# Reading the interface of a minibinder against Enhancer of rudimentary homolog

The starting design is an 87-residue minibinder that lays its second and third helices across a mostly β-strand surface of its target, Enhancer of rudimentary homolog.

Target: MSHTILLVQPTKRPEGRTYTDYESVNGCMEGVCKLYEEHWKRMNPNSPSITYNISQLCDFIDDVADLSCFVYQADTQTYQPYNKDWIKEKIDMLLC

Starting design: GKSIKEQLKELKKEAKKARKELKKEMEATKDPKKRKKLLRKYKLIIANKLAELPRLAFAAPPSLAQLVQEVAKVLVPFIKLHKKFEQ

The two are predicted to dock like this:
């Protein structure tokens, strides 16, 4: 289990900037998916369930103004930074 | 603008101040709704200060790795304090 810190700025407005932490990388990736699900619900308020594909999720990630995460490495006791491309790859692996 | 070292020093100072003020204000009120608003307020203060740092979208240069360590050292104690008050 790797403590993971997610940094998010959804739009160009700094007022929306935040950070969230998770107990694992997979927990963090589920958190990113939840951000998209909340966005999708706002755009589709009359839909009874969420249906999306990886392409729509990747487009959402690309449109986020800033998205990165810090993953704790127990062997070095340091955090490693990862960008949007890495996050998209991990989510793709999680959803397969 | 400011150098990355100056921005990080200001983040460290602001984070230390935020932790002290949050603890004091949380001890002063028992109203759960006001407490939740306080937690969000101070989290936003830290997040806005983080916005002044360069984008961390690339995991490559040694200087970026050092910056990430220093940012984590600032955030982790604040995250722990925040979780303590979330019950």
């Amino acid at each position: 289990m790797s403590h993971t810190i997610l940094l998010v700025q959804p739009t160009k407005r700094p007022e929306g900037r935040t950070y969230t932490d998770y107990e694992s990388v997979n927990g963090c990736m589920e958190g990113v998916c939840k951000l998209y699900e909340e966005h999708w619900k706002r755009m589709n308020p009359n839909s009874p369930s969420i249906t999306y594909n990886i392409s729509q999720l990747c487009d959402f990630i690309d449109d986020v103004a800033d998205l990165s995460c810090f993953v704790y490495q127990a062997d070095t006791q340091t955090y490693q930074p990862y960008n949007k491309d890495w996050i998209k790859e991990k989510i793709d692996m999680l959803l397969c | 603008g400011k150098s990355i070292k100056e921005q990080l020093k200001e983040l460290k100072k602001e984070a230390k101040k935020a932790r002290k003020e949050l603890k004091k204000e949380m001890e002063a009120t028992k109203d759960p709704k006001k407490r939740k608003k306080l937690l969000r307020k101070y989290k936003l203060i830290i997040a806005n200060k983080l916005a002044e740092l360069p984008r961390l979208a690339f995991a490559a240069p040694p200087s970026l790795a050092q910056l990430v360590q220093e940012v984590a050292k600032v955030l982790v104690p604040f995250i722990k304090l925040h979780k303590k008050f979330e019950q």

From helix 2, binder K43 and I46 meet target Y19, while binder R55 forms a salt bridge with target D66. Helix 3 runs from target F70 and Y79 across to target I5 and D21. All structures and binding outcomes here are computed rather than measured, reflecting how a predictive model judges the interface.

Each round makes one swap in the binder, starting from the parent, the best design so far.

## Along helices 2 and 3

Round 1. What does K73G do to the strength of the complex?

Prediction: It strengthens the modelled complex. Neither lysine nor glycine at this helix 3 position holds a steady contact with the target, so the contacts do not explain the gain. K73G is carried forward.

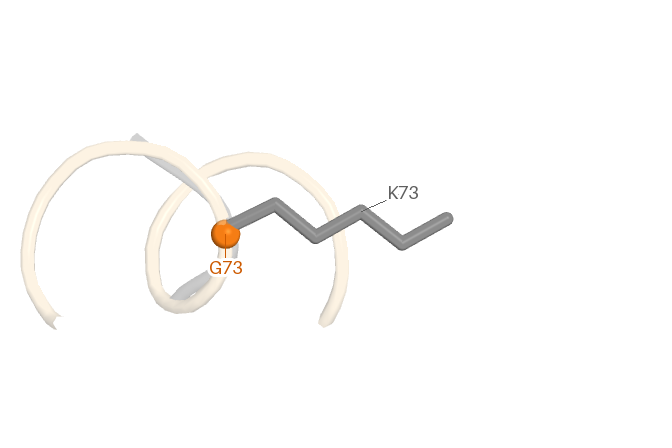
K73G, with no target residue near enough to draw; close-ups show the old side chain in gray, the new in orange and target residues in blue. Here and below, any dashes link polar atoms that lie close in one sampled model; a bond that most other predictions lack is treated as absent in the text.

Round 2. Would you keep the F58M variant or drop it?

Prediction: Keep it; predicted binding improves greatly. Neither side chain at this helix 2 position engages the target steadily, but the binder shifts. Binder R55 leaves target A65 and D66, binder L44 reaches target E15, and binder A47 and N48 engage target R17. The gain may come from this new seating. F58M joins the parent.

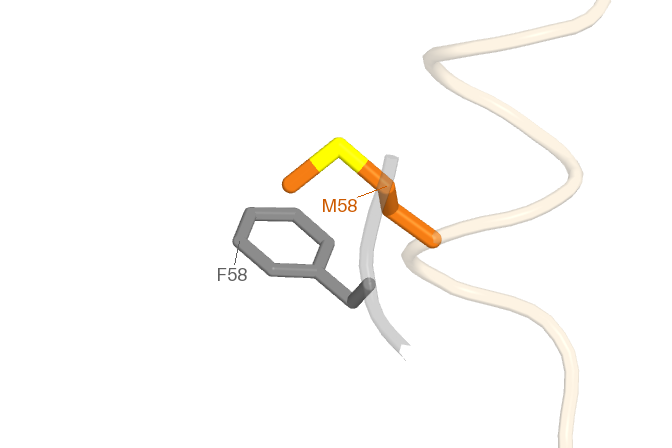
F58M, with the old binder laid onto the new pose and no target residue nearby.

Round 3. How would you characterise the binding outcome of A47I?

Prediction: Severely impaired binding is expected. On helix 2, alanine fits against target R17 and T18. Isoleucine trades T18 for target Y19, and binder K43 and Q69 lose their hydrogen bonds to the target backbone. The branched side chain probably needs more room than the site offers.

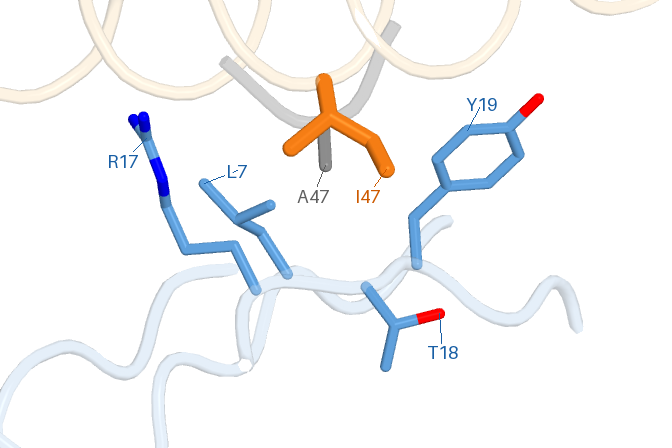
A47I beside target L7, R17, T18 and Y19.

Round 4. Will Q69F let the binder engage the target more strongly?

Prediction: No, about as strongly in the model. On helix 3, phenylalanine rests against target T78 as glutamine does, but gives up the hydrogen bond to the backbone of target Y79. That bond seems dispensable, or the ring makes up for it. The parent keeps Q69.

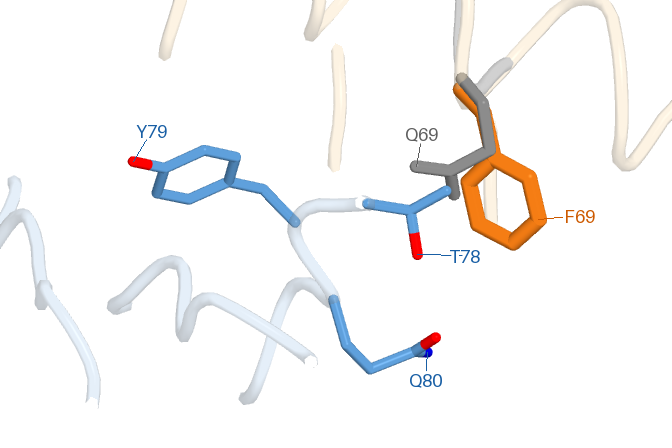
Q69F beside target T78, Y79 and Q80.

## Around target F70

Round 5. Were the binder to carry L53E, how would it fare relative to the parent?

Prediction: Likely far worse. Leucine on helix 2 lies against target F70, whereas glutamate finds no lasting partner. The binder shifts, separating its N48 from target R17 and its L50 from target L7 and Y19. A charged group is probably a poor cover for this aromatic surface.

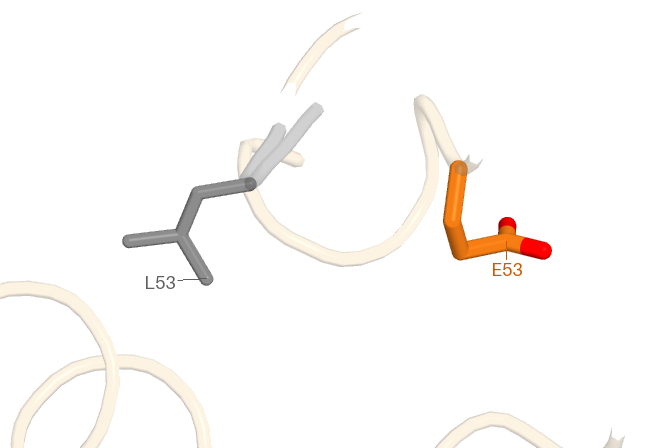
L53E, with the old binder laid onto the new pose and no target residue nearby.

Round 6. What does A72M do to the strength of the complex?

Prediction: It greatly strengthens the modelled complex. Alanine on helix 3 only grazes target Y79, while methionine settles against both target F70 and Y79. Its long, flexible, nonpolar side chain plausibly fills space beside the two rings. A72M is carried forward.

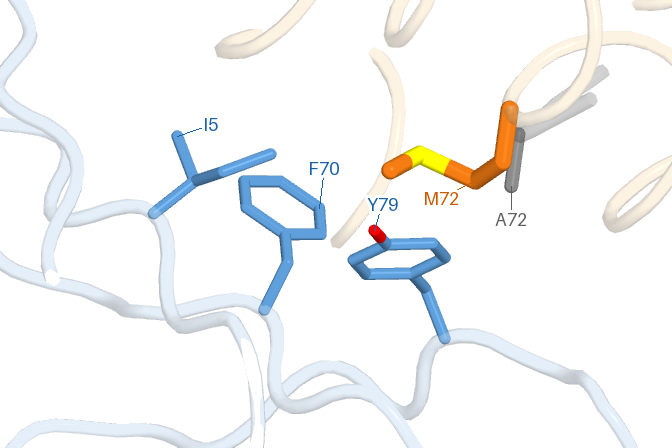
A72M beside target I5, F70 and Y79.

Round 7. Would you keep the L50M variant or drop it?

Prediction: Either way; predicted binding hardly shifts. Leucine on helix 2 touches target Y19 and F70. Methionine keeps F70 and exchanges Y19 for target I5 and L7, apparently an even trade of nonpolar surfaces. The parent retains L50.

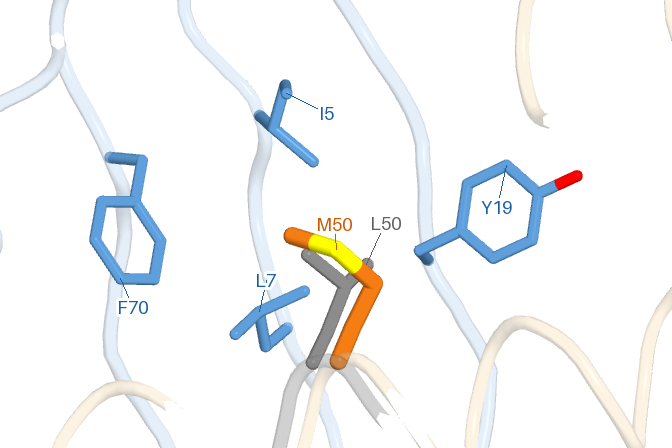
L50M beside target I5, L7, Y19 and F70.

## Around target Y19

Round 8. How would you characterise the binding outcome of A47E?

Prediction: Impaired binding is expected. Glutamate hydrogen-bonds to target T18 and leans on target Y19, but gives up alanine's contact with target R17. Binder K43 loses its bond to the target backbone, and binder L44 leaves target E15 and R17. The new bond apparently cannot repay the disruption a larger residue brings.

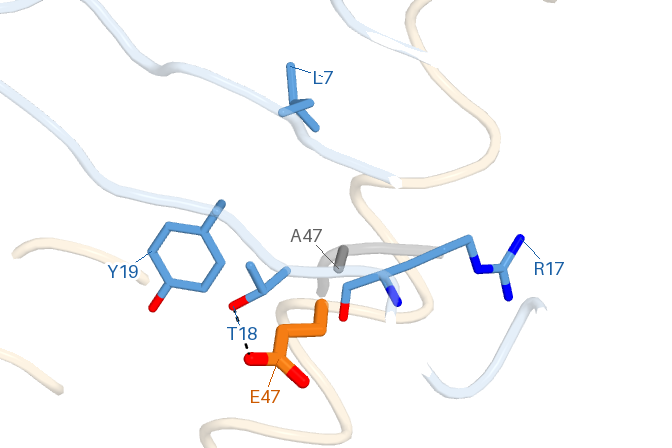
A47E beside target L7, R17, T18 and Y19.

Round 9. Will K43L let the binder engage the target more strongly?

Prediction: No, far less strongly in the model. This helix 2 lysine lies along target Y19 and hydrogen-bonds to its backbone. Leucine does neither, the pose moves, and binder I46 also loses target Y19. Lysine's combination of reach and a hydrogen-bonding tip probably helps hold the helix in place.

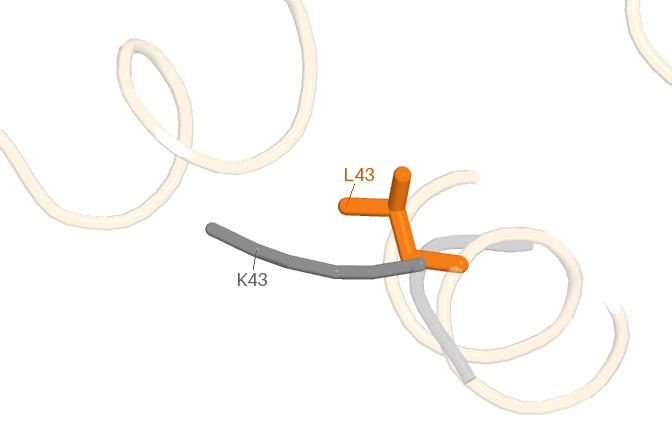
K43L, with the old binder laid onto the new pose and no target residue nearby.

Round 10. Were the binder to carry L50Q, how would it fare relative to the parent?

Prediction: Likely far worse. Glutamine keeps target F70, exchanges target Y19 for L7, and hydrogen-bonds to the backbone of target I5. Methionine also leaves target Y19 without a penalty, so the likelier cost is burying a polar amide among nonpolar side chains.

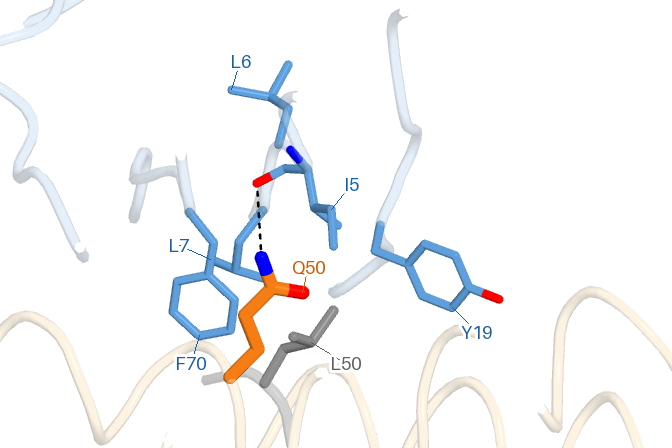
L50Q beside target I5, L6, L7, Y19 and F70.

## Helix 3 and the preceding loop

Round 11. What does V76L do to the strength of the complex?

Prediction: It weakens the modelled complex. Both side chains touch target Y79, but with leucine present, binder I79 loses target I5, even as binder P54 gains target P81. The extra bulk may nudge the next turn of helix 3 away from the target.

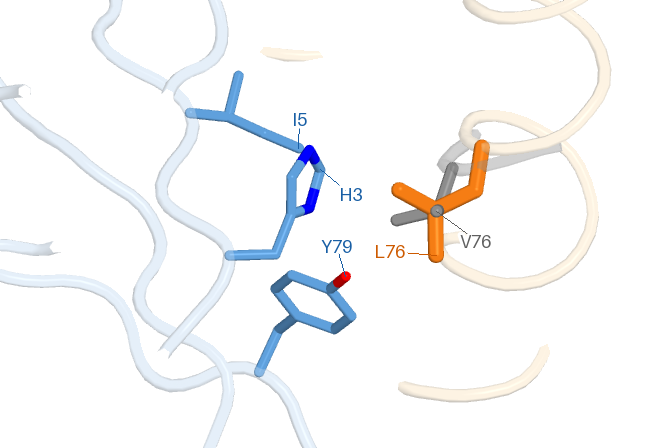
V76L beside target H3, I5 and Y79.

Round 12. Would you keep the P61S variant or drop it?

Prediction: Either way; computed binding stays about level. Neither residue at this loop position has a steady target partner, and proline's rigidity seems unnecessary here. The parent keeps P61.

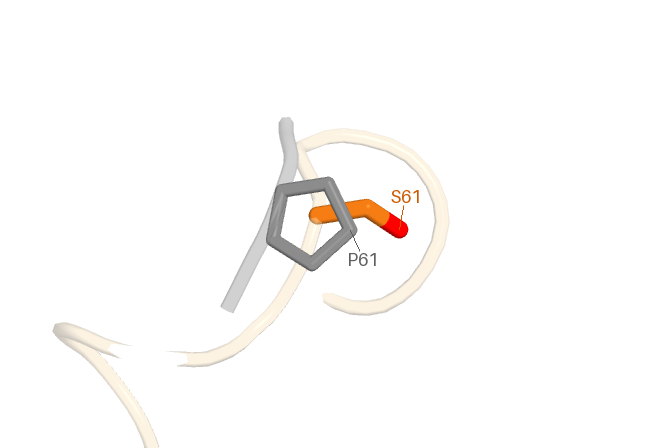
P61S, with no target residue near enough to draw.

Round 13. How would you characterise the binding outcome of I79K?

Prediction: Severely impaired binding is expected. Isoleucine on helix 3 covers target I5 and Y19. Lysine abandons both for a salt bridge with target D21, already the partner of binder K83. Water competes for charged groups, so the added pair probably cannot replace the nonpolar packing.

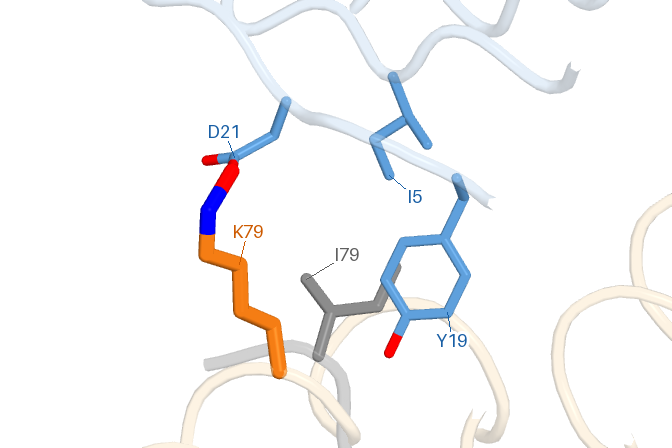
I79K beside target I5, Y19 and D21.

Round 14. Will V68I let the binder engage the target more strongly?

Prediction: No, about as strongly in the model. This helix 3 valine touches the target in the starting design but has no steady contact in the current parent, and the slightly larger isoleucine gains none. V68 stays.

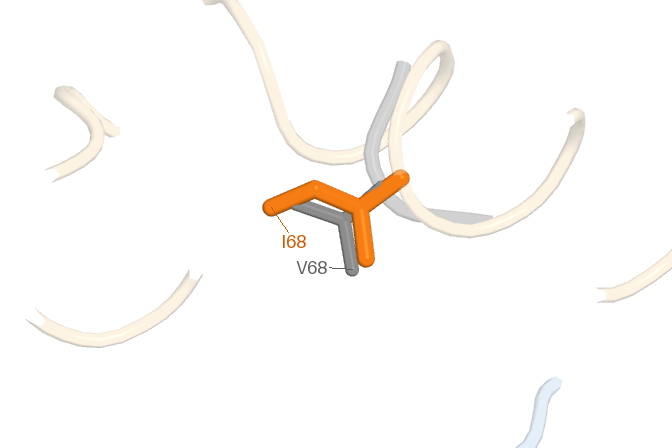
V68I, with no target residue near enough to draw.

Round 15. Were the binder to carry P77E, how would it fare relative to the parent?

Prediction: Likely on par. Replacing proline often steadies a helix, but neither residue at this helix 3 position holds on to the target, and no predicted benefit appears. The parent is unchanged.

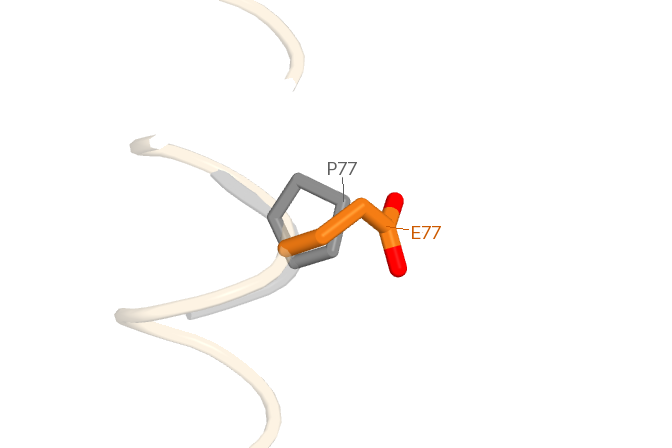
P77E, with no target residue near enough to draw.

## The target-facing side of helix 2

Round 16. What does A47L do to the strength of the complex?

Prediction: It greatly weakens the modelled complex. Leucine keeps alanine's contacts with target R17 and T18 and adds target Y19. However, binder L44 loses target E15 and R17, and binder L50 loses target F70. As with isoleucine and glutamate, added bulk seems to come at its neighbours' expense.

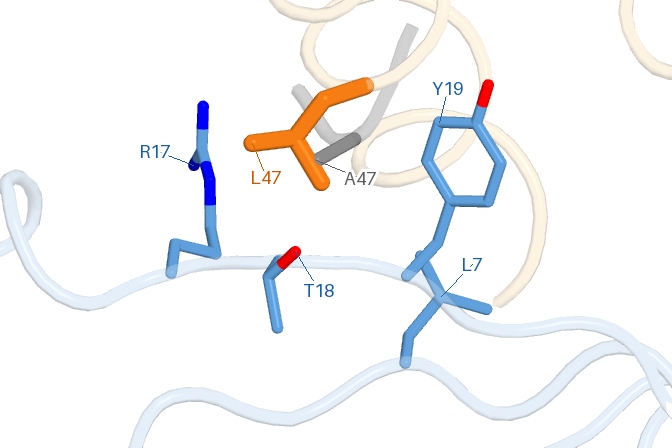
A47L beside target L7, R17, T18 and Y19.

Round 17. Would you keep the L50T variant or drop it?

Prediction: Drop it; predicted binding suffers badly. Threonine touches target L7 and F70, where leucine touches target Y19 and F70. Together with the glutamine and methionine results, this suggests that the site disfavors polar groups, and threonine's shorter, branched shape may add to the cost.

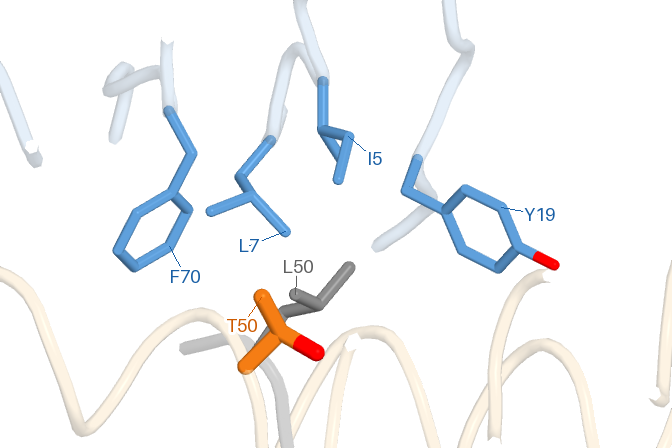
L50T beside target I5, L7, Y19 and F70.

## The whole interface

The best design carries F58M/A72M/K73G. It is predicted to bind far better than the starting design, and its interface is modelled with confidence.

Final design: GKSIKEQLKELKKEAKKARKELKKEMEATKDPKKRKKLLRKYKLIIANKLAELPRLAMAAPPSLAQLVQEVMGVLVPFIKLHKKFEQ

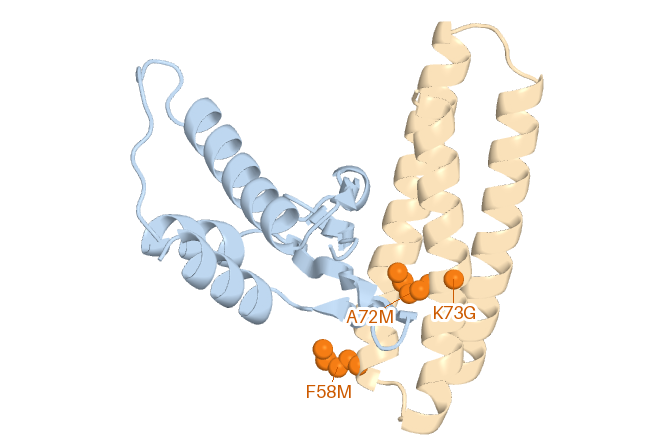
The final complex, with the target in pale blue, the binder in pale orange and side chains that differ from the start as orange spheres.

The predictions favor a binder that covers target I5, Y19, F70 and Y79 with nonpolar side chains. On the binder, that means leucine or methionine at 50, leucine at 53, methionine at 72, valine at 76 and isoleucine at 79. Alanine is favored at 47, where helix 2 passes close to target R17 and T18. Binder M58 and G73 are also preferred, though neither contacts the target steadily.

Polar contacts border this patch. Binder K43, which bonds to the backbone of target Y19, is strongly favored over leucine, while binder Q69 appears replaceable. Binder N48 pairs with target R17 and binder K83 with target D21, but no swap tests either.

The predictions argue against enlarging binder positions 47 or 76, and against polar or charged side chains at 50, 53 or 79. On this surface, a new hydrogen bond or salt bridge is not expected to make up for disturbed nonpolar packing.